Mutating a minibinder against an IS21 family transposase

The target, an IS21 family transposase from Erysipelotrichales (possibly a single domain of it): MQKSTTIIGVLEMLEDGFSYNDIRTRYSIGNSTITDIKKKFKTMDVTLKQLHSMTPKMVEQMFYPNAHPRKEAPLPDFEKVYKKLTDKNSRANLYFIWIDYKKLYPDGYQYTQFKHYFKQWLDENHLGSDLRMAINRVPGEIMYIDWVGDTLDLVYTDVPGELQTAHFFTTTLGVSSYCFVMAFPNEQTPNFLQGTIEALNFYGGVPKILKPDNTKAASIKNTKDVLILNKVYEDLQDYYNTVIVPTPPLKPRAKSSVENNVKWIETHLLEKLKGRRFSSFSELNTEIFIIADELNNREFSKEKGNRKELFDKYDKPALKPLPHESLKPYTYVIKTVPNNYHVEYDNHYYSVPHTYYK

The starting design, a minibinder of 78 residues: GPPDRVELIIKYYDLGEVQSYIKYNLRRRGDRYEVIEEVFDGRDRRLSRRTLTAEISEEVLYDPQLLSKLLKRLFREQ

A model of the two together, with the target as the first chain:
Amino acid sequence: MQKSTTIIGVLEMLEDGFSYNDIRTRYSIGNSTITDIKKKFKTMDVTLKQLHSMTPKMVEQMFYPNAHPRKEAPLPDFEKVYKKLTDKNSRANLYFIWIDYKKLYPDGYQYTQFKHYFKQWLDENHLGSDLRMAINRVPGEIMYIDWVGDTLDLVYTDVPGELQTAHFFTTTLGVSSYCFVMAFPNEQTPNFLQGTIEALNFYGGVPKILKPDNTKAASIKNTKDVLILNKVYEDLQDYYNTVIVPTPPLKPRAKSSVENNVKWIETHLLEKLKGRRFSSFSELNTEIFIIADELNNREFSKEKGNRKELFDKYDKPALKPLPHESLKPYTYVIKTVPNNYHVEYDNHYYSVPHTYYK
Amino acid sequence: GPPDRVELIIKYYDLGEVQSYIKYNLRRRGDRYEVIEEVFDGRDRRLSRRTLTAEISEEVLYDPQLLSKLLKRLFREQ
Repeated sequence: MQKSTTIIGVLEMLEDGFSYNDIRTRYSIGNSTITDIKKKFKTMDVTLKQLHSMTPKMVEQMFYPNAHPRKEAPLPDFEKVYKKLTDKNSRANLYFIWIDYKKLYPDGYQYTQFKHYFKQWLDENHLGSDLRMAINRVPGEIMYIDWVGDTLDLVYTDVPGELQTAHFFTTTLGVSSYCFVMAFPNEQTPNFLQGTIEALNFYGGVPKILKPDNTKAASIKNTKDVLILNKVYEDLQDYYNTVIVPTPPLKPRAKSSVENNVKWIETHLLEKLKGRRFSSFSELNTEIFIIADELNNREFSKEKGNRKELFDKYDKPALKPLPHESLKPYTYVIKTVPNNYHVEYDNHYYSVPHTYYK
Repeated sequence: GPPDRVELIIKYYDLGEVQSYIKYNLRRRGDRYEVIEEVFDGRDRRLSRRTLTAEISEEVLYDPQLLSKLLKRLFREQ
């Protein structure tokens, strides 16, 4: 069911010769909705000028005669909501504000409709394109996965005086910014899988979406390697009952409070590790977990609370349960000898052995 | 046609290093395969060795994911 302003606006843009793409962008609706409005208008014996002279209720009833009346419920003062979301000293997001609204109005709008009305208020008041991250974050929905751009040479090898480079795997949850960090000798697929599995165990649950940065995947030059990566993603999705949605390659990263918080932890963690030496990645990771725990429990400088408290309150209850057993990262090497011809080949696959062979 | 021999190696990792691995060596014996399972630690020391014989379809023998799943089930049931 569409509001009268959307119905009239779509019809105006169609009359003026705008494309469906332009209309979708302006009103955030699909092609099927545009087509439905167009078809309904074609069957009506009214002009666009006549639609402009009708009340919003009359227009909506003409296009949606069998629709139930919209639920009438109180809305908060959206100007105050906007002020909370733009307060530089606040870690508020729209979901937290909605929780407080439901305490006052238990029969009030559900979050999806509440968010819709707030976005509509923003559009009507020409405000706030930069608020999209604050209003789109839902507890337990997305775990962001990334490799820190900076590396450190921290781990002794078997060769005296030689150091291995440590690569830092990081994850965070969109609402709490609760951060997981783990170091590996490289960024290859078994380490990506182990880092992801260890992060899920750290959070004690599974988000709806895993969101890795696709920048590294965009640098893969071999079609076989891309196919192997996709199969590994499929196995991870099936085993943990989640969806992997990579960030598109080469898109500028939006600067958000979530991204800034991850950067802050990375900077402080790397600073505490500079100049130190470790005998193994196991020893290094023990120290990383201690440092990261301290940073996650550190009080925010400008508001009460910390990342761990927000995680416990909001993200943790929204996560899906873990399976009984953790996945173990592995690869295959296979060689075959045919019965008629002597042909031998090697294939490497990164997959998990217990439940999903794909 | 069905292969005469298959070697499947499954390597398990921790922190970028092979922690252990399983070698399956399959040899065709008529319409069945003799399968040798050998488990190794990360220093190439053999921890166990088991053998069984089973019928295995051609489709499975050329797919390392299907073959791994089947062989693990067969040795678990032994």

The site centred on the target strand running from Y330 to V337, with which the binder's first strand paired through backbone hydrogen bonds. Just beyond that binder strand, a loop reached target F184, N191, Q194, F281 and S282, while the binder's helices lay against target Y332, I334 and T336.

All structures and outcomes here were computed with a structural model, so they are plausible predictions that no experiment has checked. Each mutant was made from the best design so far, called the parent, and compared with it.

1. The first mutant changed Q to R at position 65, in the binder's second helix, where the glutamine had rested against target Y332. The predicted affinity conferred by this mutation far exceeded that of the parent. The arginine kept the Y332 contact, lay along target K231, E234 and D235, and formed salt bridges with E234, D235 and D238. Binder K69 also paired with target D235, although binder Y13 lost a hydrogen bond to target T331. A long, positively charged side chain probably suited this spot because it could reach an acidic patch that the glutamine had left unused. This mutant became the parent.

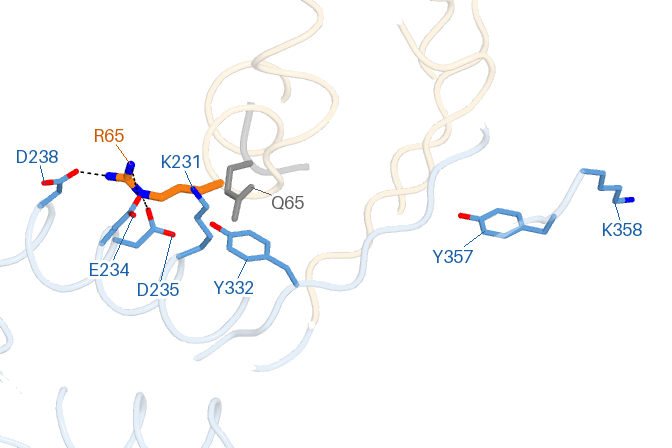
Q to R at position 65 beside target K231, E234, D235, D238 and Y332, with the old side chain gray, the new one orange and target residues blue. In every panel, a dashed line is a polar contact in that particular model; only those that persist from model to model count as bonds in the text.

2. This mutant combined E to R at position 7 with R to Q at position 65. Binder E7, in the first strand, had shared a backbone hydrogen bond with target K335, and binder R65 had engaged the acidic patch. As a result of these mutations, much of the predicted affinity was lost. The model could not place the binder reliably, so there were no new contacts to read. Removing the salt bridges was a likely cause, given the first mutant, though position 7 may have contributed. The parent was kept.

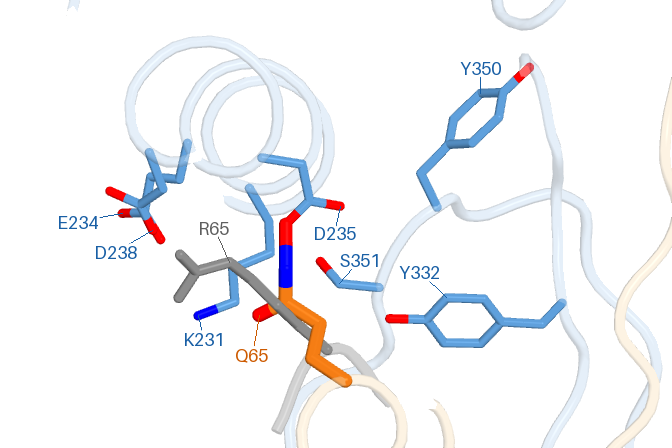
R to Q at position 65, shown with target K231, E234, D235, D238 and Y332.

3. Two loop residues changed together, L to M at position 15 and D to E at position 63. The leucine had nestled against target F184, F281 and S282, and the aspartate had made a salt bridge with target K231. The model suggested that the pair left affinity far lower than before. Binder M15 retained the phenylalanine contacts and a backbone hydrogen bond to target Q194 but no longer met S282, and binder E63 made no lasting contact. Binder R65 also left target Y332, and binder K69 lost its salt bridge, while binder Y13 regained its hydrogen bond. Both mutations preserved chemical character, so altered length or shape may have mattered, at either position. Neither was retained.

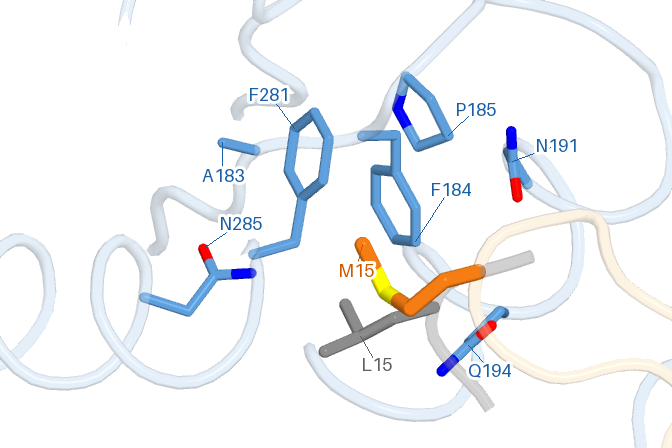
L to M at position 15, with target F184, N191, Q194 and F281 among the residues drawn.

4. Next came P to G at position 3, in the loop before the binder's first strand. The proline had only grazed target V337, P338 and N339. The computed affinity of this mutant trailed that of the parent. Glycine held no stable contact, and the backbone hydrogen bond from binder D4 to target V337 disappeared, as did the packing of binder V6 on target T336 and binder P64 on target I334. Proline restricts the backbone whereas glycine frees it, so the proline may have steadied the start of the strand. It stayed in the design.

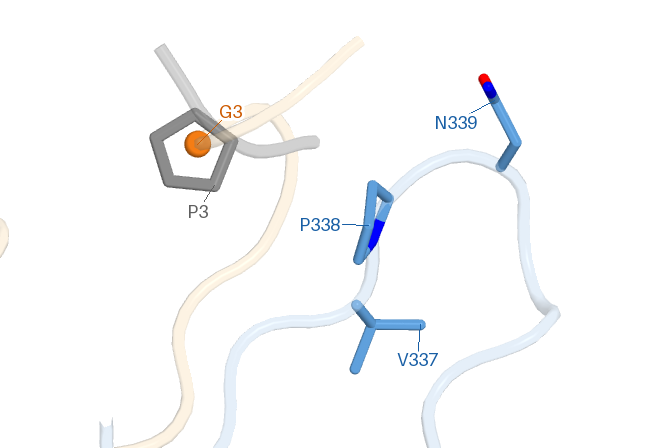
P to G at position 3, near target V337, P338 and N339.

5. This mutant carried Y to R at position 62 and R to E at position 65. The tyrosine, in the binder's first helix, had leaned on target T336, and binder R65 had bridged to target E234, D235 and D238. With these mutations, a large amount of modelled affinity was lost. Binder R62 found no steady partner. Binder E65 formed a salt bridge with target K231 but sat close to the like charge of D235, which also lost its pairing with binder K69. Repulsion within a mostly acidic patch was a plausible cause, perhaps compounded by the missing tyrosine. The parent stood.

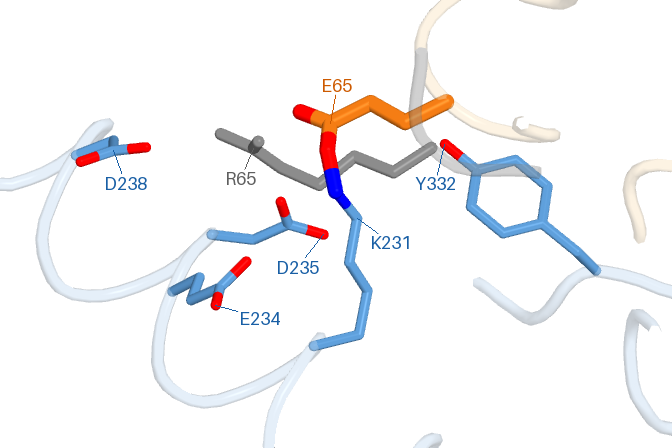
R to E at position 65, with target K231, E234, D235, D238 and Y332.

6. Here the mutation was L to K at position 8, where the leucine in the binder's first strand had touched target I334. The model suggested that this left affinity much lower than before. The lysine lay against target Y332 and I334, but binder V6 came away from target I334 and T336. Binder D63 lost its salt bridge to target K231, and that lysine now sat near the like charge of binder R65. Placing a charge among hydrophobic side chains was probably costly, and a new contact between binder P3 and target T336 evidently did not compensate. The mutation was dropped.

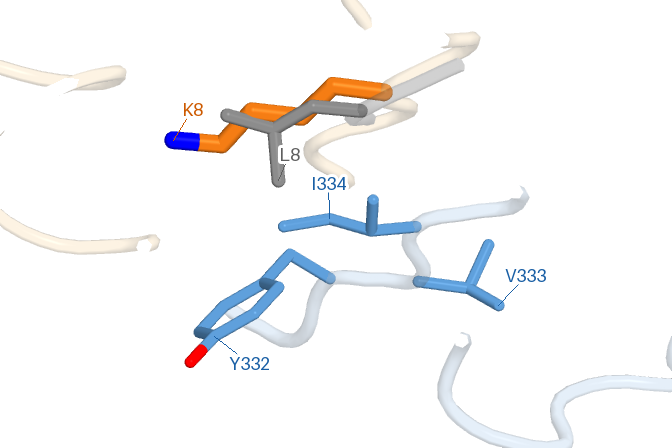
L to K at position 8, next to target Y332, V333 and I334.

7. This mutant paired E to I at position 17, in the binder's second strand, with L to R at position 74, in its second helix. Neither original residue had been in steady contact with the target. The expected affinity conferred by the pair exceeded that of the parent. The new residues made no steady contact either, so the interface did not explain the result. Isoleucine favors strands and arginine suits exposed helices, which made an effect on the binder's own fold conceivable. Both mutations were carried forward in the new parent.

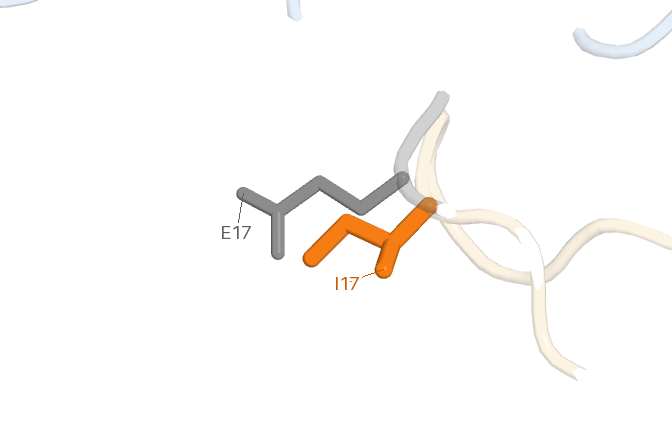
E to I at position 17, with no target residue near enough to draw.

8. The next mutations were E to R at position 7 and L to E at position 15. Binder E7 had bonded to the backbone of target K335, and binder L15 had contacted target F184, F281, S282 and Q194. As a result of the pair, predicted affinity was neither appreciably gained nor lost. The arginine preserved the backbone bond. The new glutamate gave up target F184 but kept the other contacts, touched M182, and hydrogen-bonded to N285 and the backbone of S282. These polar bonds may have offset the loss of hydrophobic packing. The parent remained unchanged.

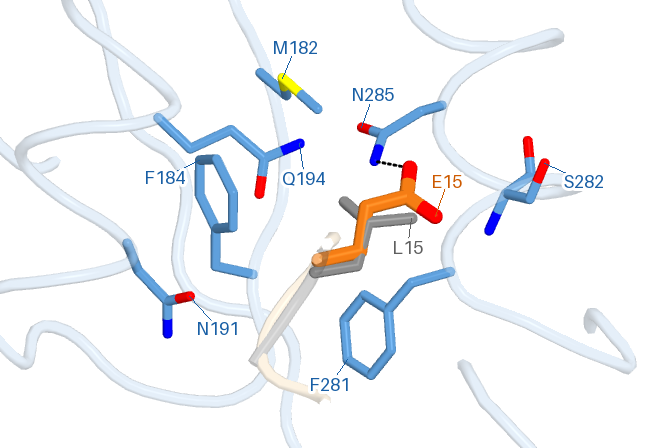
L to E at position 15, shown with target M182, F184, Q194, F281, S282 and N285.

9. This mutant changed D to N at position 14 and L to K at position 70. The aspartate, ending the binder's first strand, had hydrogen-bonded to target Q194, while the leucine in the second helix had no persistent target contact. The model suggested that affinity stayed about where it was. Asparagine maintained the bond, and lysine remained away from the interface. Target Q194 apparently accepted a neutral partner as readily as a charged one. Neither mutation was adopted.

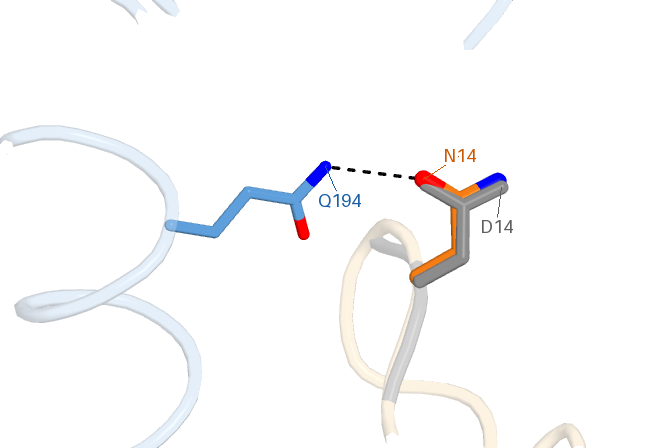
D to N at position 14, beside target Q194.

10. Here E to I at position 7 accompanied L to D at position 15. The glutamate had paired through its backbone with target K335, and the leucine had sat against target F184, F281 and S282. The modelled affinity of this mutant fell far short of the parent's. Binder I7 kept the backbone bond, but binder D15, although hydrogen-bonded to target Q194, lost all of the leucine's packing. The binder shifted, breaking the bonds from its D14 to target Q194 and its G16 to target N191. Aspartate, shorter than glutamate, perhaps brought in a charge without the reach to pack, though its effect was not isolated. The parent was retained.

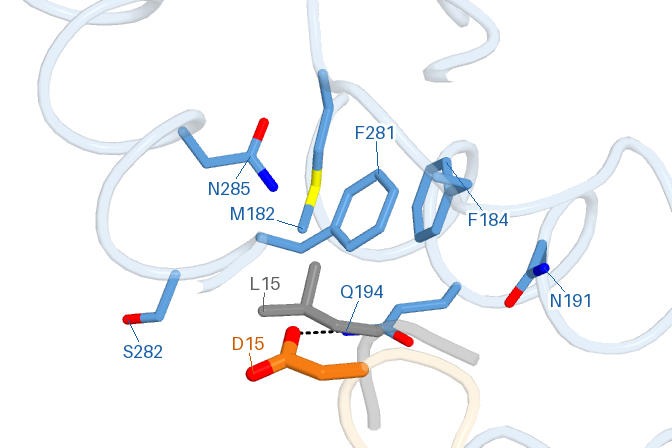
L to D at position 15, with target F184, N191, Q194, F281 and S282 in view.

11. The next mutation was R to K at position 73, in the binder's second helix, where the arginine had no stable target partner. Essentially no computed affinity was gained or lost through it. Lysine likewise made no lasting contact, and keeping the same charge outside the interface presumably changed little. The arginine stayed.

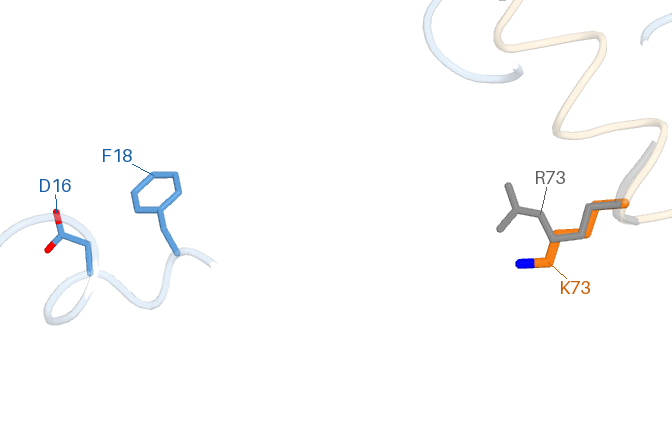
R to K at position 73, drawn with target D16 and F18.

12. This mutant changed R to N at position 65, where the arginine had spanned target Y332, K231 and the acidic patch. The model suggested that the mutation left affinity far below the parent's. Asparagine touched target K231 and hydrogen-bonded to E234, but made no salt bridges. Packing of binder I10 on target Y332 and binder D63 on target K231 also vanished. Together with the glutamine and glutamate variants, this implied that polarity alone was insufficient and that positive charge, probably with length, mattered. The mutant was set aside.

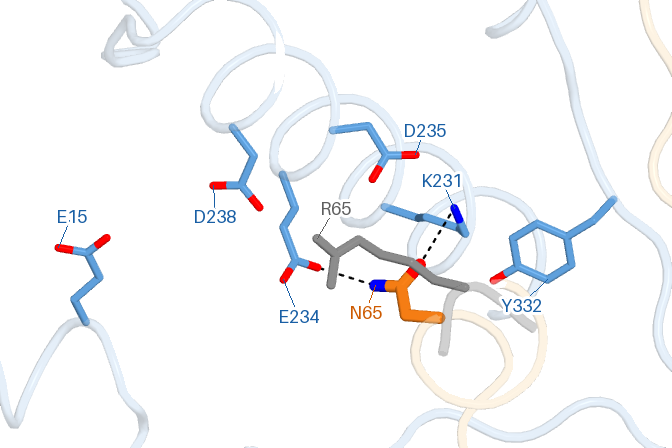
R to N at position 65, near target K231, E234, D235, D238 and Y332.

13. The binder's first strand received D to S at position 4 and E to I at position 7. The aspartate had touched target N339 and bonded through its backbone to V337, and the glutamate had bonded similarly to target K335. The predicted affinity conferred by these mutations surpassed that of the parent. Both backbone bonds persisted, and serine traded the N339 contact for a further hydrogen bond to the backbone of target V337. That bond may have secured the strand's end, and isoleucine may have favored the strand conformation, but their shares could not be separated. The result also pointed to binder D15 as the likelier problem in mutant 10. This mutant became the parent.

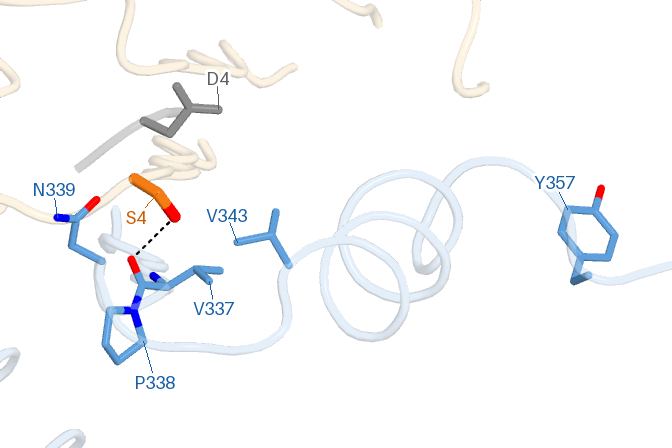
D to S at position 4, beside target V337, P338 and N339.

14. This mutant joined V to I at position 6, in the first strand, with Y to F at position 62, in the first helix. The valine had contacted target I334 and T336, and the tyrosine had also met T336. As a result of the mutations, predicted affinity was lost. Isoleucine kept the valine's contacts, whereas phenylalanine no longer held against the target. The tyrosine hydroxyl may have helped seat the ring, or the larger isoleucine may have crowded it away. Neither mutation was kept.

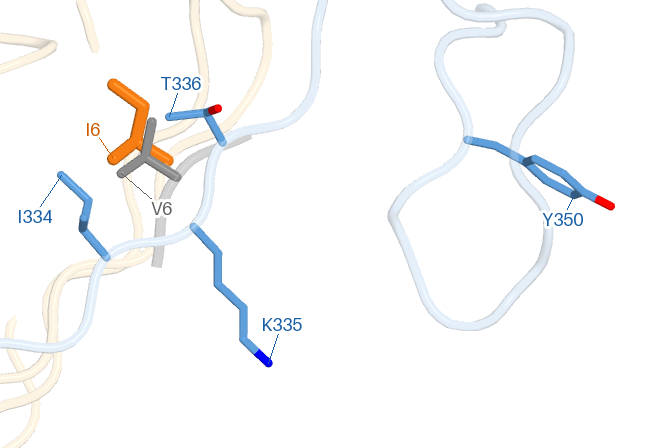
V to I at position 6, with target I334, K335 and T336.

The best design was mutant 13, which carried S4, I7, I17, R65 and R74. Its interface was modelled with confidence, and its predicted affinity was far above that of the starting design.

Its sequence was: GPPSRVILIIKYYDLGIVQSYIKYNLRRRGDRYEVIEEVFDGRDRRLSRRTLTAEISEEVLYDPRLLSKLLKRRFREQ

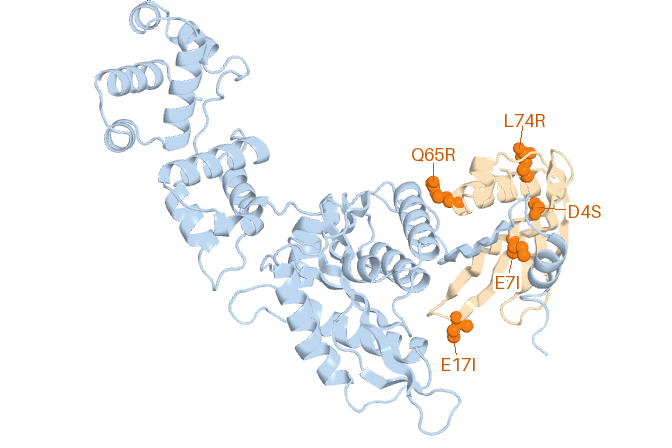
The whole final complex, with the target pale blue, the binder pale orange and side chains that differ from the start as orange spheres.

Overall, the predictions favored a binder strand paired with the target backbone from P329 to V337, supported by arginine at binder position 65 reaching target E234, D235 and D238. They favored hydrophobic V6 and L8 in the binder near target I334, binder Y62 against target T336, and binder D63 opposite target K231. Binder position 14 appeared to need only a hydrogen-bonding side chain, while position 15 suited one able to pack against target F281 and S282, as leucine and glutamate did. Binder S4 with I7, and I17 with R74, helped as pairs. The predictions argued against shorter neutral or acidic residues at position 65, lysine at position 8 and glycine at position 3, and, less certainly, against aspartate at position 15.